# Reading a nanobody's grip on a bacterial membrane protein, one substitution at a time

The target is an inner membrane protein from Bacteroidota; the sequence shown may be only one domain of it. The binder is a nanobody, a single antibody domain of 119 residues. Everything reported here, structures and outcomes alike, comes from computer models, and nothing has been measured at the bench.

Target sequence: MEDVIKYDFSFTASSLRRNDMVMVAKNLIGREKLNLEQELGRGKGATGKRILRECNKRIAKLTHEQIDLLIDGDLITQNHMAFLAICKLHSFIRDFVVDVVREKLLVYDYGLTEGEYISFYRRKAELHSEMESLKESTQRKIKQVTFKILEQAGLIDGVKTKVIQAQILDHKVCRTIVSDDKEWLKVFLLTDQDINSWTEY

Starting nanobody: QVQLVESGGGLVQAGGSLRLSCAASGSTISPYQVGWYRQAPGKQRELVAAITSGGRTSYADSVKGRFTISRDNAKNTVYLQMNSLKPGDTAVYYCNLWGIIDGLVFFYWGQGTQVTVSS

This is the structural model for those sequences.
């Protein structure tokens, strides 16, 4: 059954934004006191407010333990935590990753195509009235940023080549996800067998 | 609109115990995760313990086995039971909750409560 939760495409104003996510998270837990709007917007106030609003929404989806990993993890872990936050906030990204990208990896089909994205987009547009009136320029932006996020998170090797990459998660990352909701491991393309093996521990 | 009030801090000898409370008003805590953080002078604020809405707990390595976090949704309160206290546990302890309500992000901190552990 397709998820009928209304899609929000505010992620198109941002990419993965690992560095910004880390900066905002450190400020929120009181480790740093920065003028976040100025820092995020590089002096452009309206831009900074928009980026900060998106980062706050993403961070609010993470557990306290996951915020620790976002702040103190290595670069790959920080990218993974930022990506998890996007998936928790933006169901369109979650659904594309779980229903298309993961399903291809599960059958050893590593070449992600634009046709598969377009087919997915059209199927979701039938269930999501908020997608029906989007301008073509907006639809192109959604596609562009979707693939950029996957590239930055390491799920594909590049936006042109789109070769799907199996993920190796830090043990601490897996533990925080299992204690949260192990189904989120699917956004990192893990098989049901891998996910179930974590539950047994 | 939501207010968090920590209580239960104080001066205690090493090896002693304290129970911190974080009482919320203005909103129920039941759908939110809640964390206890601490900050000692000259140190960064650090996560000590957290509890999910479903009651699953987690702990920093430095406090595992000594501290226990719990929640009482009927009393709108989260607790931190601190046993076998060490001088290194001396800090201001803060509770925090965050989440999204109707598309709006909320982050709430209490004012903190001082815990001092004498040798």
């Amino acid at each position: 059954m397709e998820d009928v939760i209304k899609y929000d495409f505010s992620f198109t104003a941002s990419s993965l934004r690992r560095n910004d996510m880390v900066m905002v998270a450190k400020n929120l837990i009181g480790r740093e006191k920065l003028n976040l709007e100025q820092e995020l917007g590089r002096g452009k106030g309206a831009t900074g407010k928009r980026i900060l609003r998106e980062c706050n929404k993403r961070i609010a989806k993470l557990t306290h333990e996951q915020i620790d990993l976002l702040i103190d993890g290595d670069l790959i872990t920080q990218n993974h935590m930022a990506f998890l936050a996007i998936c928790k906030l933006h169901s369109f990204i979650r659904d594309f990753v779980v229903d298309v990208v993961r399903e291809k990896l599960l059958v050893y089909d590593y070449g992600l195509t634009e046709g598969e994205y377009i087919s997915f987009y059209r199927r979701k547009a039938e269930l999501h009235s908020e997608m029906e009136s989007l301008k073509e320029s907006t639809q192109r932006k959604i596609k562009q940023v979707t693939f950029k996020i996957l590239e930055q998170a390491g799920l594909i090797d590049g936006v042109k080549t789109k070769v799907i990459q199996a993920q190796i998660l830090d043990h601490k990352v897996c533990r925080t996800i299992v204690s949260d909701d192990k189904e989120w491991l699917k956004v990192f393309l893990l098989t049901d067998q891998d996910i179930n093996s974590w539950t047994e521990y | 609109q939501v207010q968090l009030v920590e209580s239960g801090g104080g001066l205690v000898q090493a090896g002693g115990s304290l129970r911190l409370s974080c009482a919320a008003s203005g909103s129920t805590i039941s759908p939110y995760q809640v964390g206890w953080y601490r900050q000692a002078p000259g140190k960064q604020r650090e996560l000590v313990a957290a509890i999910t809405s479903g009651g699953r707990t987690s702990y920093a390595d430095s406090v595992k086995g000594r501290f226990t976090i719990s929640r009482d949704n009927a009393k709108n309160t989260v607790y931190l039971q601190m046993n076998s206290l060490k001088p290194g546990d001396t800090a201001v302890y803060y509770c925090n909750l965050w989440g999204i309500i109707d598309g709006l992000v909320f982050f709430y901190w209490g004012q903190g409560t001082q815990v001092t552990v004498s040798s």

Both chains are numbered sequentially from their first residue.

The site is mostly helical. The target's Leu28, Ile29, Ile59, Ala60 and Ile67 offer greasy surface, while Asn56, Lys57, Lys61, Glu65 and Asp68 add polar and charged groups. His64 sits among them, and a loop supplies Arg31, Leu62 and Thr63. In the starting model, the binder's third loop (CDR3) covers much of this surface with Trp98, Ile100, Val105 and Phe107. Its first two loops and its framework reach His64, Arg31 and the target's far end at Ser179.

Each step below alters the best design so far and is compared with it.

## 1. F107K

What happens if a long, charged side chain replaces an aromatic one in CDR3? The binder's Phe107 lies against the target's Leu28, Asn56, Ile59 and Ala60, and F107K puts a lysine there.

Predicted binding is weaker, so Phe107 stays. Lys107 gains a hydrogen bond to Asn56 but keeps only Leu28 of the old packing. A charged side chain probably suits this largely greasy patch less well than an aromatic ring.

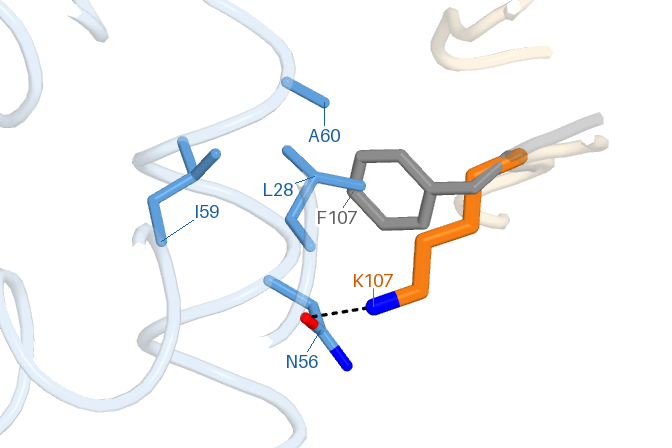
Close-up of F107K with the target's Leu28, Asn56, Ile59 and Ala60: old side chain gray, new one orange, target residues blue. Dashes in these pictures mark polar contacts in a single prediction; some don't hold up in repeat predictions, and the text doesn't count them.

## 2. R56G + W98M

Can the binder do without two of its larger side chains? Arg56, in CDR2, packs on the target's Ser179 and hydrogen-bonds to its backbone. Trp98, in CDR3, packs on Ile29, His64 and Ile67 and hydrogen-bonds to the backbone of Leu62. The step makes them glycine and methionine.

The pair scores above the best design so far and is carried forward. Gly56 has no lasting contact, while Met98 rests on Ala60, His64 and Ile67. Methionine is greasy too, which may be why it can stand in for tryptophan, but the two substitutions came together and neither can be credited alone.

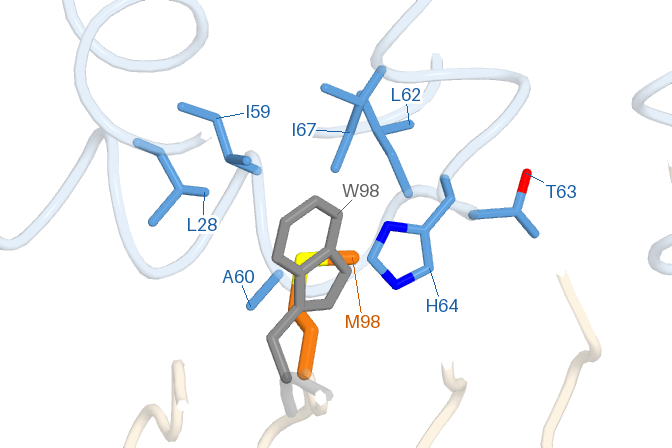
Close-up of W98M with the target's Leu28, Ile59, Ala60, Leu62, Thr63, His64 and Ile67.

## 3. V105P

Does a proline fit where CDR3 runs along the target's helix? The binder's Val105 packs on Asn56, Lys57 and Ala60, and V105P replaces it with a stiffer residue.

Predicted binding is stronger, and Pro105 joins the best design so far. Yet the contacts shrink, with Asn56 and Lys57 kept and Ala60 lost, so they do not explain the gain. Proline's rigidity may help hold the loop in shape.

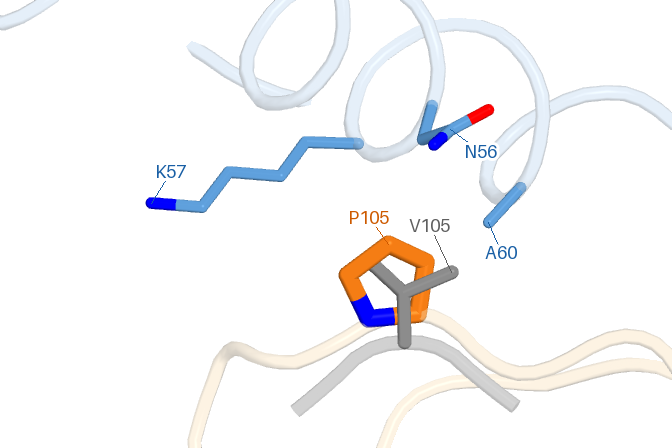
Close-up of V105P with the target's Asn56, Lys57 and Ala60.

## 4. Q33N + T57I + I100T

What if three loops change at once? Gln33, in CDR1, hydrogen-bonds to the backbone of the target's Leu62 and His64 and packs on Thr63 and His64. Thr57, in CDR2, touches nothing lastingly. Ile100, in CDR3, packs on Ala60 and Lys61. They become asparagine, isoleucine and threonine.

The trio scores above the previous best and is kept. Asn33 and Thr100 make only light contact, and Ile57 makes none that lasts. Elsewhere, the binder's Asn96 now hydrogen-bonds to His64, Ser58 to Glu65, and Thr52 packs on Thr63, while Gly35 and Tyr37 lose their hydrogen bonds to His64. The new polar contacts may compensate for the lost ones, but no single substitution can be credited.

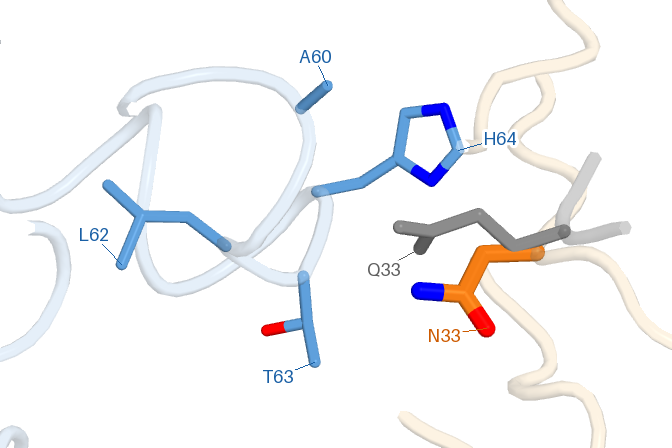
Close-up of Q33N with the target's Ala60, Leu62, Thr63 and His64.

## 5. S58L + N96I + F107I

Would greasier or differently shaped side chains serve better at three contact positions? In the binder, Ser58 bonds to and packs on the target's Glu65, Asn96 hydrogen-bonds to His64, and Phe107 packs on Leu28, Ile59 and Ala60. The step brings in leucine, isoleucine and isoleucine.

Predicted binding is far weaker, and none of the three is kept. The model finds no placement it trusts, so new contacts cannot be read. Leucine and isoleucine cannot replace the side-chain hydrogen bonds of Ser58 and Asn96, a likely part of the cost.

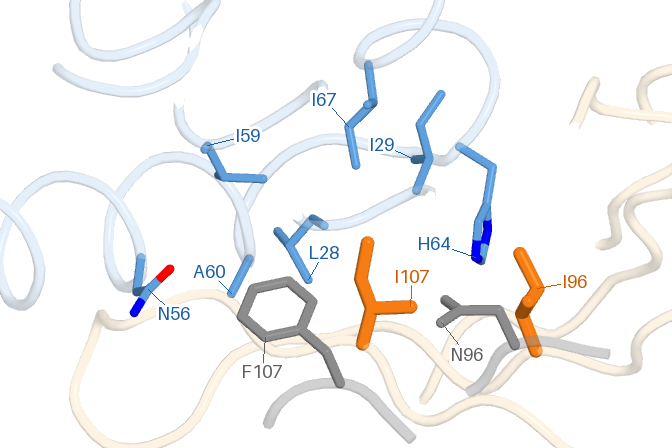
F107I and N96I laid onto the earlier design's pose, near the target's Leu28, Ile29, Asn56, Ile59, Ala60, His64 and Ile67.

## 6. V34E + G99T

Can two positions at the fringe of the contact take polar side chains? The binder's Val34 only grazes the target's His64, and Gly99 only grazes Ala60. They turn into glutamate and threonine.

The result scores below the best design so far, which stands. Glu34 still just brushes His64, and Thr99 has no stable contact. Gly35 and Tyr37 regain hydrogen bonds to His64, while Asn96 swaps its own for packing. These contacts do not explain the drop.

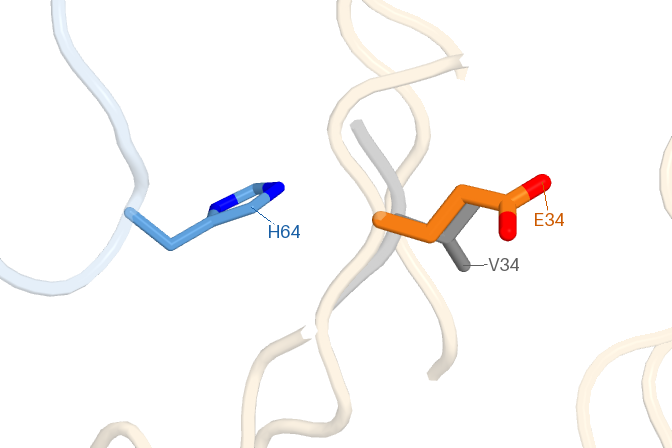
Close-up of V34E beside the target's His64.

## 7. G56D + M98R + F107L

How much charge can the interface absorb? Gly56 lightly touches the target's Ser179, Met98 packs on Thr63, His64 and Ile67, and Phe107 covers Leu28, Ile59 and Ala60. The binder receives aspartate, arginine and leucine instead.

Predicted binding falls a long way, and the earlier design is retained. No reliable pose emerges. Arginine's charge in place of greasy Met98 is a plausible problem beside Ile67, though the three effects cannot be separated.

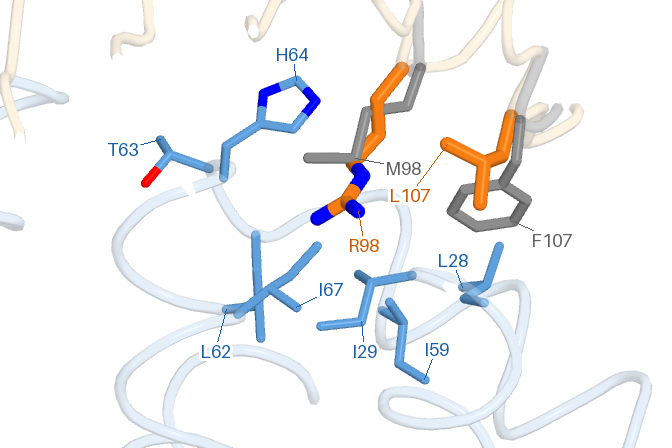
M98R and F107L laid onto the earlier design's pose, near the target's Leu28, Ile29, Ile59, Leu62, Thr63, His64 and Ile67.

## 8. G35H + S58N + F107Y

Are close relatives of two contact residues acceptable, with a ring added at a third position? Gly35 grazes the target's His64, Ser58 bonds to Glu65, and Phe107 packs on Leu28, Ile59 and Ala60. The binder's new residues are histidine, asparagine and tyrosine.

This version scores far below the best design so far and is dropped. Again the modelled pose is too uncertain to read. Histidine is much bulkier than glycine and may crowd His64, but the blame cannot be assigned.

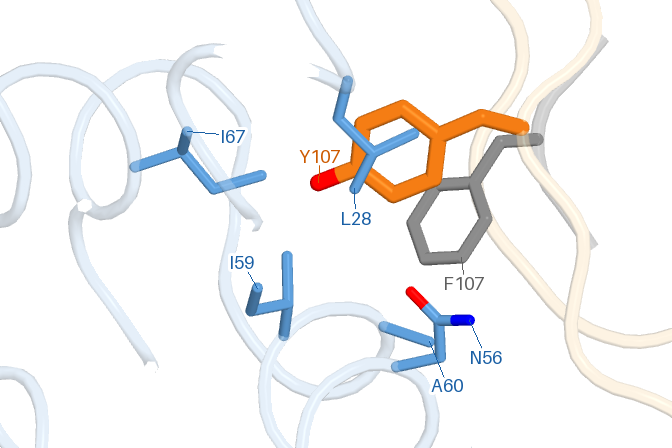
F107Y laid onto the earlier design's pose, near the target's Leu28, Asn56, Ile59, Ala60 and Ile67.

## 9. G35R + T100Y

What if both positions grow large? Gly35 and Thr100 in the binder make only slight contact, the first with the target's His64, the second with Ala60 and Lys61. Arginine and tyrosine take over.

Predicted binding is much weaker, and neither change is adopted. The model offers no dependable pose. Arginine's size and charge at position 35 could be hard to fit near His64, though this step does not isolate it.

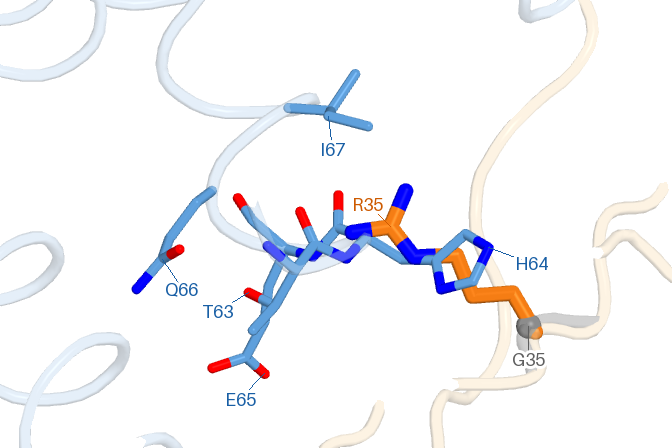
G35R laid onto the earlier design's pose, near the target's Thr63, His64, Glu65, Gln66 and Ile67.

## 10. G35S + T100V

Is a very small side chain easier to place at position 35? Gly35 again starts with a light touch on the target's His64, and Thr100 with one on Ala60 and Lys61. They become serine and valine.

The pair scores far below the best design so far, which remains in place. Ser35 actually hydrogen-bonds to and packs on His64, and Val100 packs on Ala60. The binder's Asp61 also forms a salt bridge with Lys172, but Thr52 loses Thr63 and Met98 loses Ile67. Even serine's small bulk may push neighboring contacts out of place.

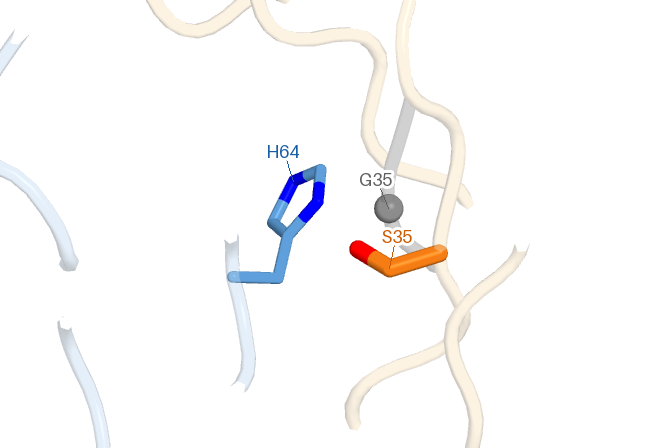
Close-up of G35S beside the target's His64.

## 11. G35E

And what does position 35 do when nothing else changes? The binder's Gly35, lightly touching the target's His64, becomes glutamate.

Predicted binding is far weaker, so glycine stays. No trustworthy pose is available, but here the loss belongs to one substitution. The likeliest reason is size: glycine leaves room that a side chain would fill.

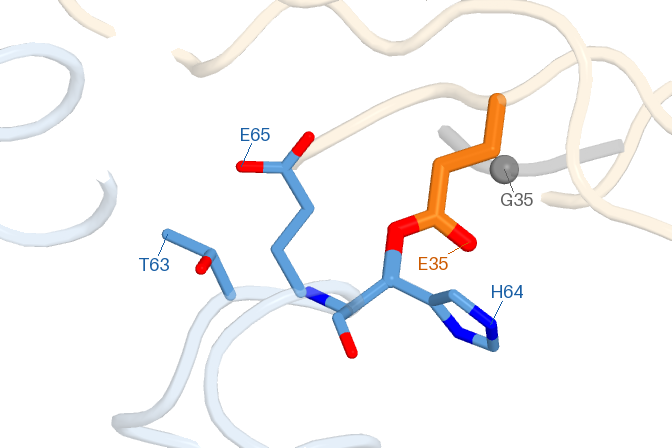
Close-up of G35E with the target's Thr63, His64 and Glu65.

## 12. V34E + G99W

Does a large aromatic at position 99 change the picture for glutamate at 34? As before, the binder's Val34 skims the target's His64 and Gly99 skims Ala60. This time the partner of V34E is tryptophan.

The design scores far below the best so far and is set aside. Glu34 still only skims His64, and Trp99 finds no lasting partner. Tyr37 gains a hydrogen bond to His64 and Pro105 packs on Ala60, while Met98 lets go of Thr63. The contacts do not account for so large a drop.

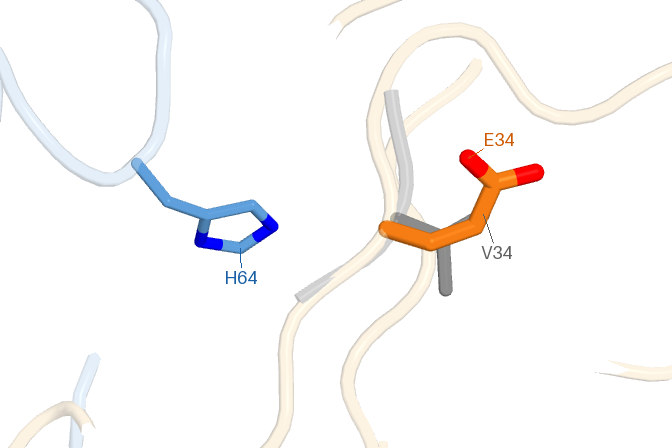
Close-up of V34E, here made with G99W, beside the target's His64.

## 13. T100Y + P105S

Can bulk at one end of CDR3 make up for less at the other? Thr100 barely meets the target's Ala60 and Lys61, while Pro105 packs on Asn56 and Lys57. The binder takes tyrosine and serine there.

Predicted binding is essentially unchanged, so the best design so far is kept. Tyr100 packs on Lys57, Ala60, Lys61 and Leu89, whereas Ser105 makes only faint contact. The large aromatic's gains may offset the smaller serine's losses.

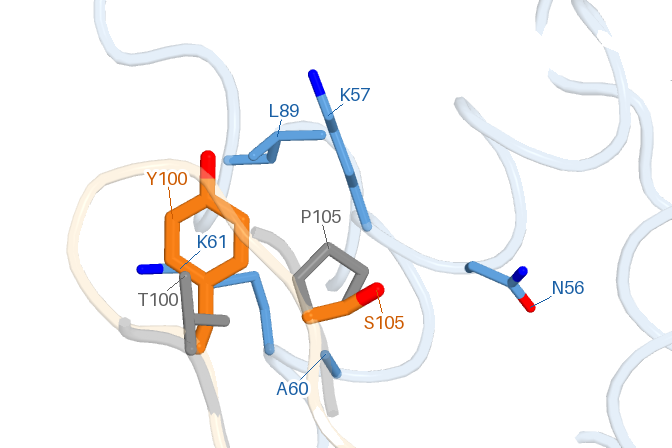
Close-up of T100Y and P105S with the target's Asn56, Lys57, Ala60, Lys61 and Leu89.

## 14. S58R + G103Q + F107S

Would a positive charge facing the target's Glu65 pay off? Ser58 bonds to and packs on Glu65, Gly103 brushes Lys57, and Phe107 packs on Leu28, Ile59 and Ala60. In the binder these become arginine, glutamine and serine.

Predicted binding is far weaker, and the trio is rejected. Arg58 does form a salt bridge with Glu65 and packs on Ser179, but it also lies close to Arg175, a like charge. Gln103 adds little, and Ser107 scarcely reaches Leu28. Losing the aromatic ring's greasy cover is one plausible cause, not an isolated one.

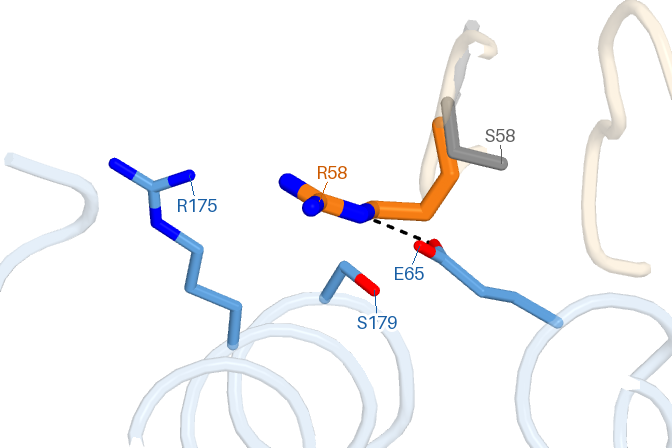
Close-up of S58R with the target's Glu65, Arg175 and Ser179.

## 15. G54A + G99E + T100V

What do three modest contributors do when changed together? The binder's Gly54 has no steady contact, Gly99 grazes the target's Ala60, and Thr100 grazes Ala60 and Lys61. They become alanine, glutamate and valine.

The outcome is level with the best design so far, which is left as it is. Ala54 and Glu99 have no steady contact, but Val100 packs on Ala60, Pro105 reaches Leu28 and Ala60, and Asp61 pairs with Lys172. Against that, Thr52 loses Thr63, and Met98 loses Thr63 and His64. Gains and losses may roughly cancel.

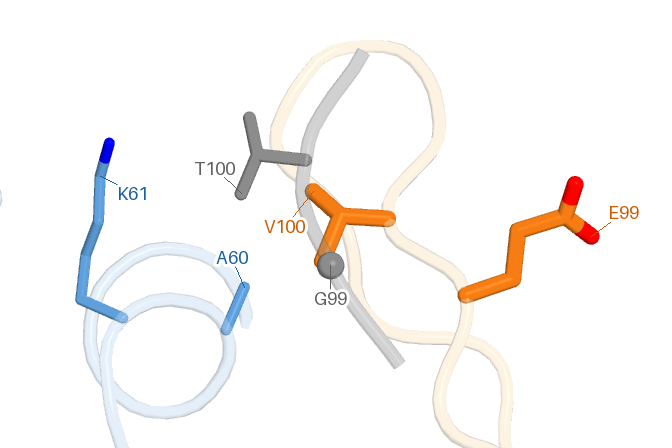
Close-up of T100V and G99E with the target's Ala60 and Lys61.

## The design left standing

The best design overall is the one reached at step 4, carrying Q33N, R56G, T57I, W98M, I100T and V105P. Its predicted binding is far stronger than the starting design's, and its modelled interface is confident.

Final nanobody: QVQLVESGGGLVQAGGSLRLSCAASGSTISPYNVGWYRQAPGKQRELVAAITSGGGISYADSVKGRFTISRDNAKNTVYLQMNSLKPGDTAVYYCNLMGTIDGLPFFYWGQGTQVTVSS

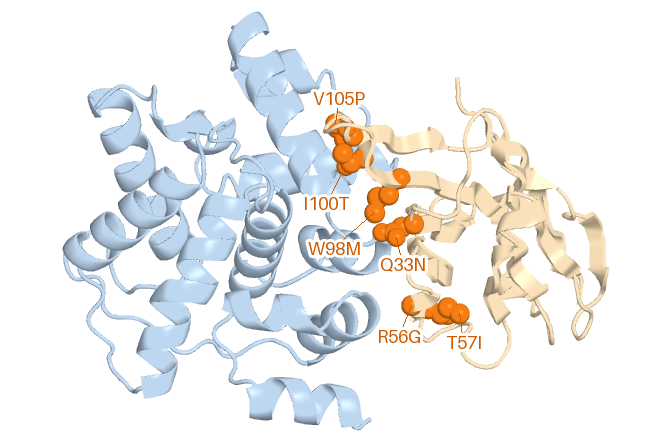
The whole final complex, target pale blue and binder pale orange, with side chains that differ from the start as orange spheres.

## What this target wants from a binder

The predictions favor a greasy, aromatic anchor at position 107, set against the target's Leu28, Ile59 and Ala60. Lysine alone weakens predicted binding there; isoleucine, leucine, tyrosine and serine appear only in failing combinations, so their own effects remain open. Position 98 seems to suit a greasy, flexible methionine, and arginine there is a doubtful choice.

Around His64, the clearest advice is to keep glycine at 35. Glutamate alone is very costly, and histidine, arginine and serine all sit in designs that score far lower. Small polar residues, Asn96 for His64 and Ser58 for Glu65, look worth keeping, though no step tests either alone. Glutamate at 34 is best avoided, since both designs carrying it fall short.

Proline at 105 helps on its own, while position 100 looks forgiving: threonine, tyrosine and valine each appear in designs at the top level. The framework contacts of Tyr37, Gln44, Arg45, Leu47 and Trp109 persist in the final model but are never varied, so their importance is untested. Above all, more contacts do not guarantee a better prediction: Ser35 and Arg58 both gain them in designs that fall far behind.